# Mutating a minibinder against a *Nevskia* alpha/beta hydrolase

Target, an alpha/beta hydrolase from *Nevskia*: MSPQPETIPETALRPGASSELSIAGPAGRLEALLTTPKQAPIGLCVVCHPHPLFGGTMANKVVWTLGNAALKAGCRVVRFNFRGVGRSAGLFDDTLGETDDALAVIEALRATAPELPLVIAGFSFGGHVALKAASRTACAALVTIAPPMGRYLKTAEPPAHPQVPWLAVHSADDDTVSYAETHAAMMSYDPPPEFIHYDDAGHFFHGRLGELQGQVQVFLERVLRPA

Starting design, an 81-residue minibinder: MDEYNEENYTPEEYKLESKFETLAEKAGREVESMSPEEAREMYKKLEEAIEELKKVGLAERDPEVAGQIKRVQKRMALFMQ

Predicted complex (target, then binder):
Amino acid sequence: MSPQPETIPETALRPGASSELSIAGPAGRLEALLTTPKQAPIGLCVVCHPHPLFGGTMANKVVWTLGNAALKAGCRVVRFNFRGVGRSAGLFDDTLGETDDALAVIEALRATAPELPLVIAGFSFGGHVALKAASRTACAALVTIAPPMGRYLKTAEPPAHPQVPWLAVHSADDDTVSYAETHAAMMSYDPPPEFIHYDDAGHFFHGRLGELQGQVQVFLERVLRPA
Amino acid sequence: MDEYNEENYTPEEYKLESKFETLAEKAGREVESMSPEEAREMYKKLEEAIEELKKVGLAERDPEVAGQIKRVQKRMALFMQ
Repeated sequence: MSPQPETIPETALRPGASSELSIAGPAGRLEALLTTPKQAPIGLCVVCHPHPLFGGTMANKVVWTLGNAALKAGCRVVRFNFRGVGRSAGLFDDTLGETDDALAVIEALRATAPELPLVIAGFSFGGHVALKAASRTACAALVTIAPPMGRYLKTAEPPAHPQVPWLAVHSADDDTVSYAETHAAMMSYDPPPEFIHYDDAGHFFHGRLGELQGQVQVFLERVLRPA
Repeated sequence: MDEYNEENYTPEEYKLESKFETLAEKAGREVESMSPEEAREMYKKLEEAIEELKKVGLAERDPEVAGQIKRVQKRMALFMQ
């Protein structure tokens, strides 16, 4: 008998709380951090981290920046470690299992406030996972920062268009994940995402994290605003 | 709550951190498809990048840089068996 997903405790939902959690995932428990805004939340956000094998965790500076943008936009935010990262159970599965991990975290967070819109966000590897998750579950918006696309499209069909507002951000000088390959893949979607390019921020946005935060926050405030 | 704090970084320190992170990302994506010689060369470049970060003191000043170095070194030890 499969264990039931763990529920997020009420204490984690209190205004201004920041809580370390263990969320049930398909390969075992997932280490997570939940941050609740001081005002009543207007949304929920799950943030996916960069490549797990050589240093990527939920502590990554871009992941933190995405989480803080969402928090300032009024979201209850979860950052989590994929399988095999930090205290999370399981082994690296090169997006497949990691997408299942993201879906489990999404459902745990959704259960805390099913009426609120849910945003999926991610950086690099986690941006690709966020796109895959958004194509497989209901969400209100997607944010992807510099996701690899070309590498995965050599061996798989592109993820389905999630049919939600989608912000994509990428720096033209990115020497880690090809801007040209990702931009071409993004522009092949109909409609394409809202796309913001930087000229010289690199893959990791060092020195530009404040600007990135502001741009993501503005997008989220726009898409989460009541009609 | 403010933005992520990279106070007192120099342009050179941004470049060194980015260089290290780029090498680590490429290693994560590619090392299993490299020849043994290509993998050893990648790991040598990673070790050199780590030493540059230590030399400028960034590994001591930035907890995320320190954490990432530790995680990369642990992973390199596993693959270098």

The site on the target consisted largely of loops. One stretch ran from Pro50 to Thr57 and presented His51, Phe54 and Gly55. Other parts supplied Ser124, Phe125, Pro148, Tyr152, Asp175 to Val177, and Phe204 to Gly207, while a helix carried Lys61 and Trp64. The binder met this surface with an N-terminal loop and three helices, chiefly the first and third.

Every structure and outcome here came from a prediction model's assessment of the interface, with nothing measured in a lab. Each variant was made from the best design so far, called the working design, and compared with it. All mutations were in the binder.

## Arg29→Phe

Arg29→Phe scored above the starting design. In helix 1, arginine had hydrogen-bonded to the backbone of target Thr176. Phenylalanine instead settled among target His51, Phe125, Pro148, Tyr152 and Val177, a largely aromatic and nonpolar pocket that probably suited a ring better than a charge. Nearby, binder Glu25 and Lys26 gained hydrogen bonds to the target backbone at His51 and Asp175, respectively. This variant became the working design.

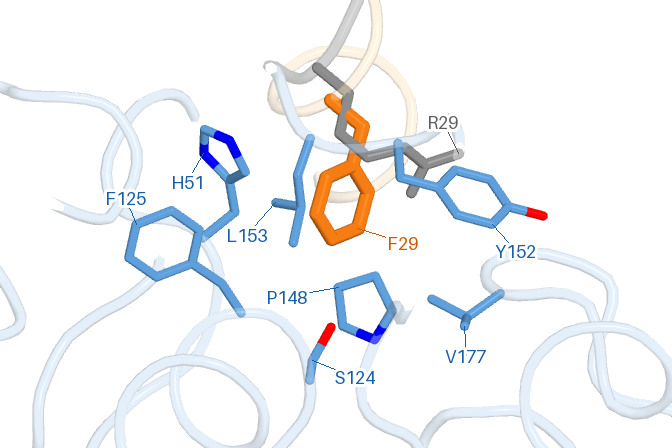
Arg29→Phe, with the old side chain in gray, the new one in orange, and target residues including His51, Phe125, Pro148, Tyr152 and Val177 in blue. In every panel, a dashed line is a polar contact in that particular model; the text counts only contacts that most of the models share.

## Glu6→Lys

With Glu6→Lys, the binder was predicted to bind far more weakly. This loop glutamate had formed a salt bridge with target Lys61, hydrogen-bonded to target His206 and the Gly207 backbone, and rested against target Leu209. Lysine found no stable partner, and its positive charge may have been repelled by Lys61. The mutation was dropped.

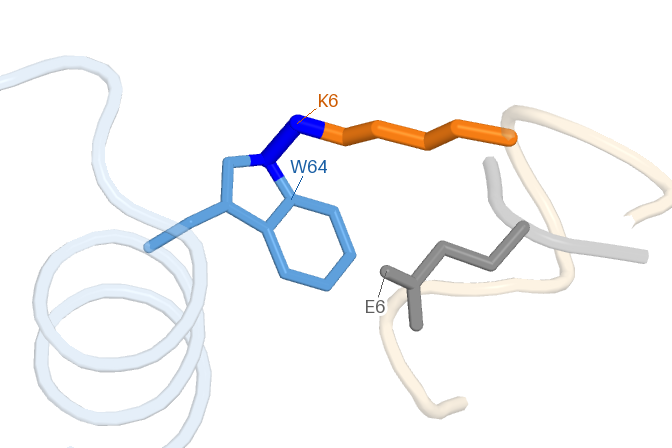
Glu6→Lys near target Trp64, with the old binder laid onto the new pose.

## Ala24→Gly

Ala24→Gly scored below the working design and was not kept. Both residues only grazed target Phe54, so the direct contacts explain little. Glycine makes a backbone more flexible, and it may have loosened helix 1.

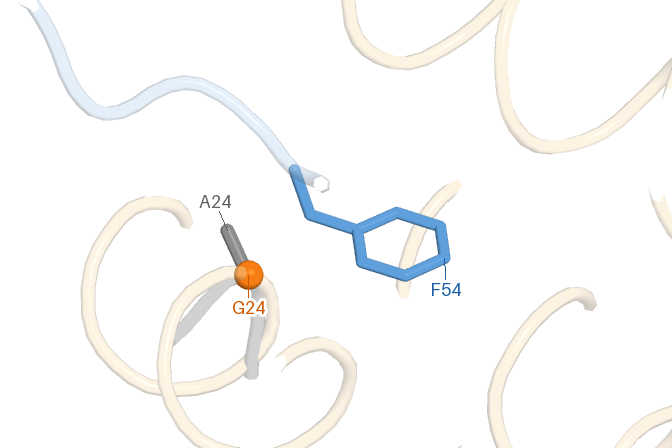
Ala24→Gly beside target Phe54.

## Tyr4→Thr

Tyr4→Thr left the prediction essentially unchanged. In the N-terminal loop, tyrosine had hydrogen-bonded to target Lys61 and leaned on target Leu209, whereas threonine scarcely reached the target's Trp64 and Leu209. The tyrosine's contacts apparently contributed little, but with nothing gained, the working design retained Tyr4.

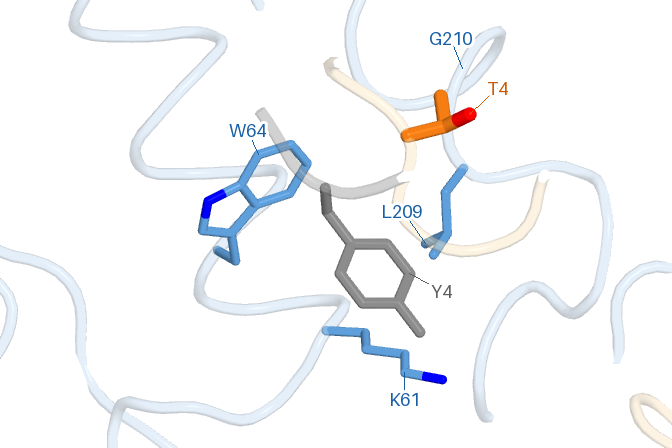
Tyr4→Thr with target Lys61, Trp64, Leu209 and Gly210.

## Arg71→Lys

By the model, Arg71→Lys was less likely to bind. Both side chains lay against target Gly55 and Thr57 from helix 3, but only arginine hydrogen-bonded to the Gly55 backbone. Since the charge was preserved, the reach and geometry of arginine's guanidinium group probably mattered. Arg71 stayed.

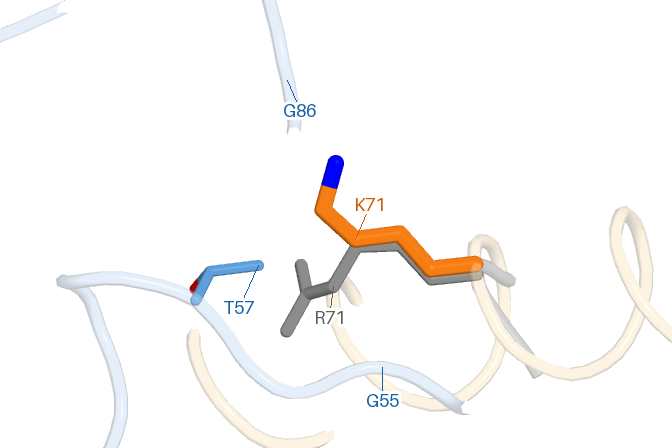
Arg71→Lys with target Gly55, Thr57 and Gly86.

## Glu21→Gln/Val31→Leu

The Glu21→Gln/Val31→Leu variant scored below the working design and was set aside. Both helix 1 positions held on to their main partners: Gln21 still touched target Phe204 and hydrogen-bonded to target His206, and Leu31 still met target Phe54. Either the lost charge or leucine's extra bulk could have been responsible, and the contacts do not settle which.

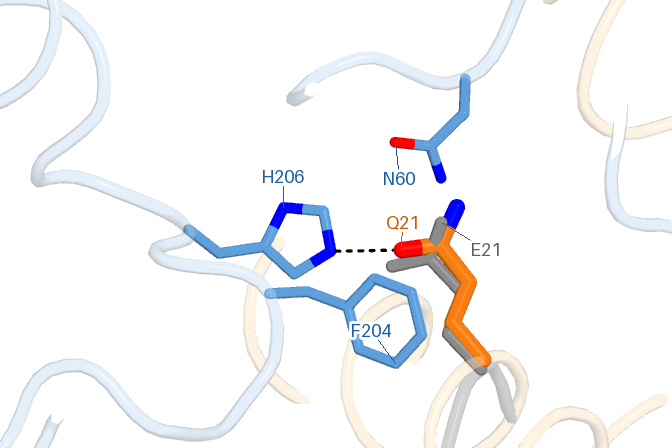
Glu21→Gln with target Asn60, Phe204 and His206.

## Tyr14→Phe/Phe29→Arg

Weaker binding was predicted for Tyr14→Phe/Phe29→Arg. In helix 1, Phe14 preserved the tyrosine's contacts with target His206 and Gly207. Arg29 gave up the pocket for its former hydrogen bond to the target Thr176 backbone, and binder Glu25 and Lys26 lost their bonds to the target backbone. This undid the first variant's changes, making position 29 the likelier cause. Neither mutation was kept.

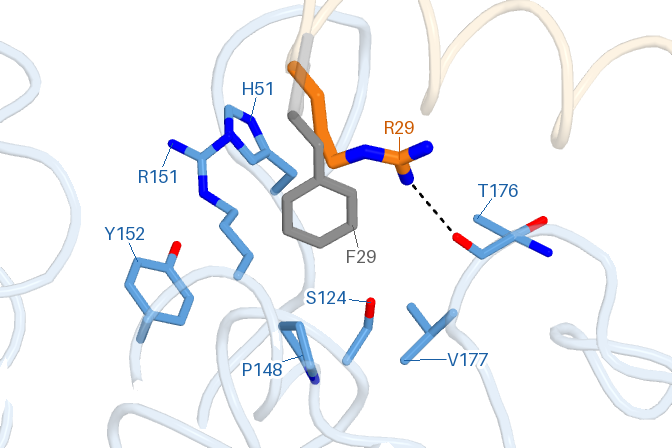
Phe29→Arg with target residues including His51, Pro148, Tyr152, Thr176 and Val177.

## Glu6→Asp/Glu21→Asp

Tighter binding was predicted for Glu6→Asp/Glu21→Asp, which became the working design. Each mutation shortened a side chain while preserving its charge. Asp21 kept the contact with target Phe204 and the hydrogen bond to target His206. Asp6 lost the glutamate's interactions, including the salt bridge to target Lys61, and only brushed target Gly207. Elsewhere, binder Glu17 gained a hydrogen bond to His206, and binder Leu46 returned to target Phe54.

A shorter residue 21 may have let helix 1 seat better, although neither mutation was tested alone. The result also suggests that Glu6→Lys had suffered more from its reversed charge than from its missing salt bridge.

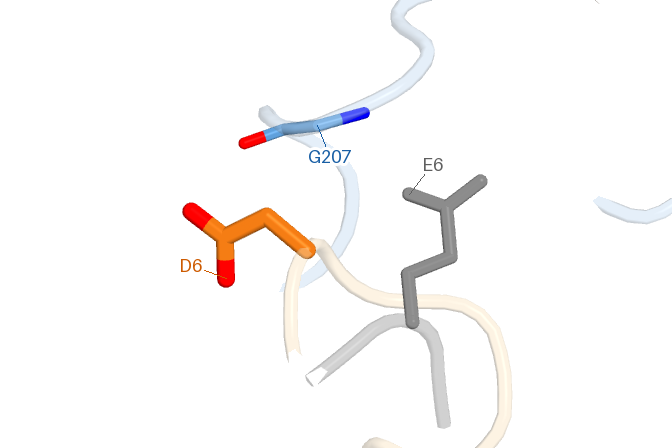
Glu6→Asp near target Gly207, with the old binder laid onto the new pose.

## Phe79→Tyr

Phe79→Tyr scored about level with the working design and was not adopted. In helix 3, tyrosine made fuller contact with target Phe54, which phenylalanine had only skimmed. Several binder side chains already surrounded Phe54, so another may have had little to add.

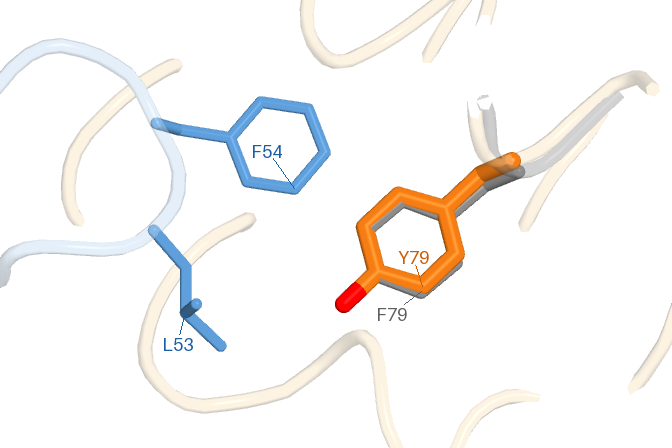
Phe79→Tyr beside target Leu53 and Phe54.

## Thr22→Trp/Gln68→Phe

Thr22→Trp/Gln68→Phe scored far below the working design and was discarded. In helix 1, Trp22 pressed against target Asp175 and Thr176 and hydrogen-bonded to the latter, where threonine had made only glancing contact. In helix 3, Phe68 lay against target Gly55, as glutamine had. Binder Lys26 lost touch with Thr176, but the contacts do not account for so large a fall. One or both rings may have fitted poorly against these polar side chains and backbone groups.

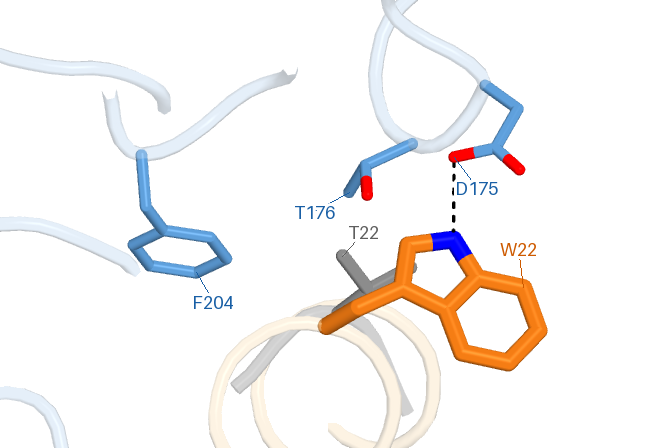
Thr22→Trp with target Asp175, Thr176 and Phe204.

## Asp6→His/Gly28→Phe

The model judged Asp6→His/Gly28→Phe far less likely to bind. It could not place the binder reliably, so no new contacts could be read. Previously, Asp6 had hardly touched the target, while Gly28 in helix 1 had made a backbone hydrogen bond to target His51. A ring at such a close approach could have clashed, though losing the charge at position 6 may also have contributed. Both mutations were dropped.

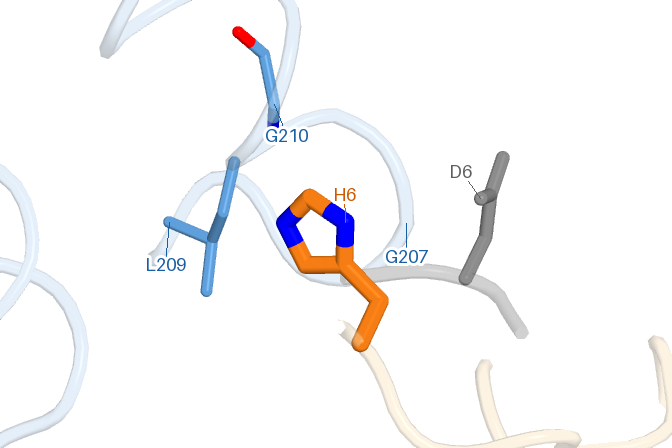
Asp6→His near target Gly207, Leu209 and Gly210, with the variant laid onto the earlier design's pose.

## Phe29→Tyr/Tyr43→Phe

Phe29→Tyr/Tyr43→Phe was predicted to bind about as well as the working design. Tyr29 occupied much the same pocket, exchanging target Tyr152 for Arg151 and adding hydrogen bonds to target Ser124, Arg151 and the Phe125 backbone. In helix 2, Phe43 maintained the contact with target Phe54. The new bonds may only have repaid the cost of burying a hydroxyl, or the two mutations may have offset each other. The pair was not carried forward.

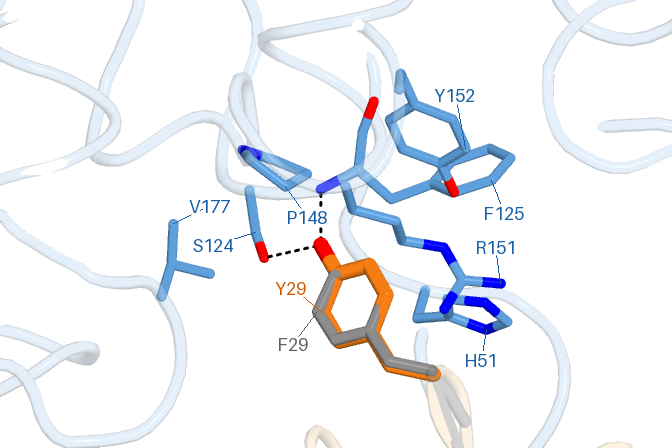
Phe29→Tyr with target residues including His51, Ser124, Phe125, Arg151 and Tyr152.

## Gly28→Gln

Gly28→Gln scored far below the working design and was rejected. Where glycine had hydrogen-bonded to target His51, glutamine left the model without a trustworthy arrangement of the complex. Here position 28 alone was enough to cause the loss. Together with the Phe28 variant, this suggests that there was no room for a large side chain, whether polar or nonpolar.

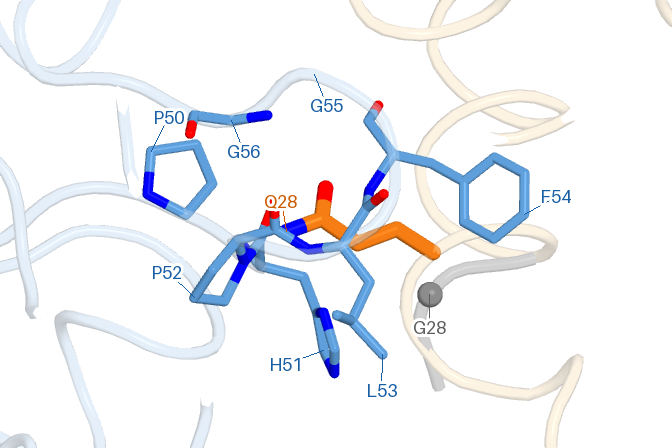
Gly28→Gln beside target Pro50 through Gly56, with the variant laid onto the earlier design's pose.

## Ala24→Trp

By the model, Ala24→Trp was about as likely to bind as the working design. Alanine had just reached target Phe54, whereas tryptophan spread across target Pro50, Gly55, Gly56 and Phe204. Losses elsewhere may have cancelled that gain, among them binder Arg71's hydrogen bond to Gly55 and binder Leu46's contact with Phe54. Position 24 thus tolerated bulk, but alanine was retained.

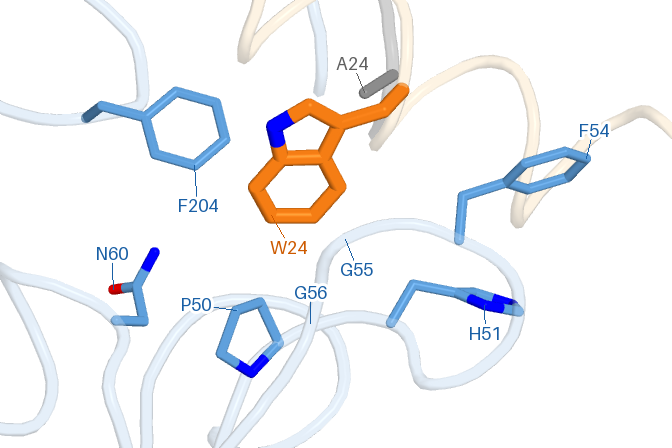
Ala24→Trp with target residues including Pro50, Phe54, Gly55, Gly56 and Phe204.

## Phe29→Arg

On its own, Phe29→Arg was predicted to bind far more weakly. Residue 29 now hydrogen-bonded to target Arg151 and the Thr176 backbone, but the ring's packing in the pocket was gone, and binder Glu25 lost its hold on target His51. This single reversion supported the inference that filling the pocket was worth more than those polar bonds. Phe29 stayed.

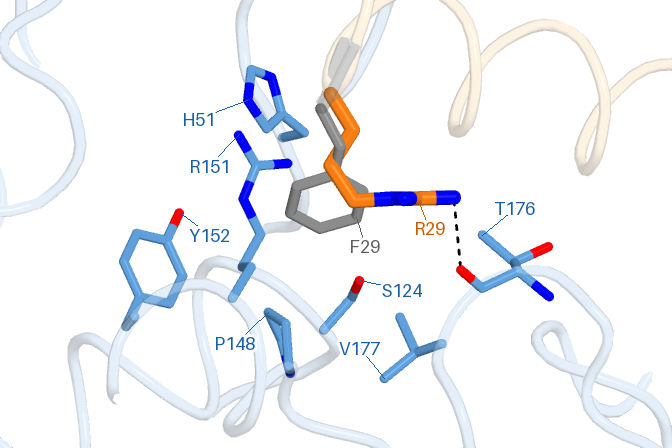
Phe29→Arg with target residues including His51, Arg151, Tyr152, Thr176 and Val177.

## Arg71→Thr/Val72→Leu

Arg71→Thr/Val72→Leu scored below the working design and was not kept. Leu72 sat against target Phe54, as valine had. Thr71 still touched target Gly55 but lost the hydrogen bond to its backbone and the contact with target Thr57. This echoed Arg71→Lys, although a cost from Leu72 could not be excluded.

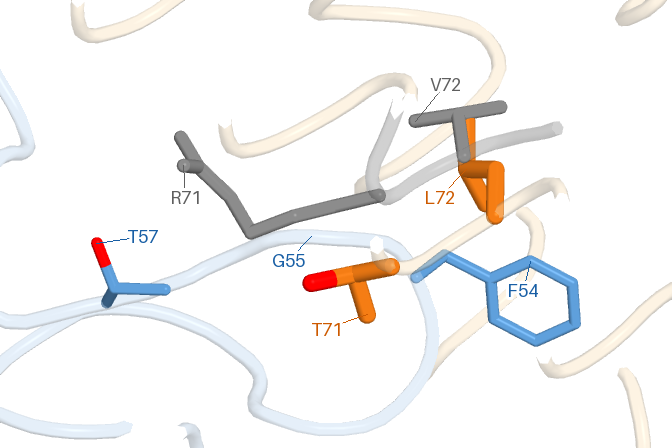
Arg71→Thr/Val72→Leu with target Phe54, Gly55 and Thr57.

## The final design

The best design carried Glu6→Asp/Glu21→Asp/Arg29→Phe. It scored far above the start, and its interface was predicted with confidence.

Final sequence: MDEYNDENYTPEEYKLESKFDTLAEKAGFEVESMSPEEAREMYKKLEEAIEELKKVGLAERDPEVAGQIKRVQKRMALFMQ

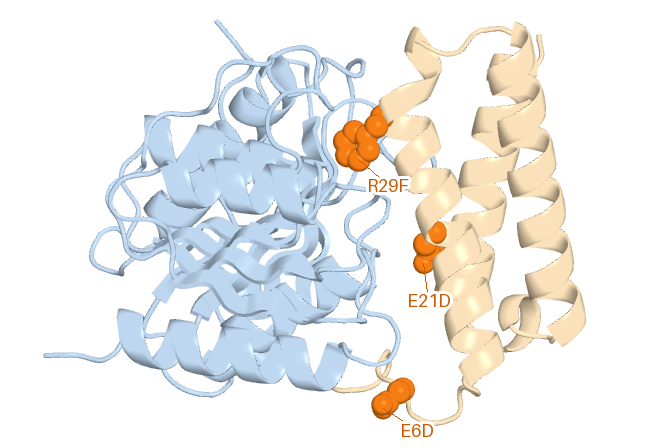
The whole final complex, with the target in pale blue, the binder in pale orange, and the side chains that differ from the start as orange spheres.

## What this target wants from a binder

The predictions most clearly favor an aromatic ring at binder position 29, in the pocket lined by target His51, Phe125, Pro148, Tyr152 and Val177. Phenylalanine suffices, and tyrosine appears tolerated. Beside it they favor glycine at 28, close to His51, and in helix 3 they favor arginine at 71, reaching the target's Gly55 backbone.

Aspartates at binder positions 6 and 21 are favored as a pair. In the best model, binder Glu17 and Asp21 hydrogen-bonded to target His206, while binder Glu17 and Asp62 formed salt bridges with target Lys61. Binder Ala27, Val31, Tyr43, Leu46, Val72 and Arg75 made a mostly nonpolar cradle for target Phe54, though their individual contributions were not isolated.

The predictions disfavor arginine at 29, large side chains at 28, lysine at 6, glycine at 24, shorter substitutes for Arg71, and the pairs Trp22/Phe68 and Gln21/Leu31. Extra contact from position 24 or 79 brought no predicted benefit, so matching a side chain to its surroundings appears to matter more than simply touching more of the target.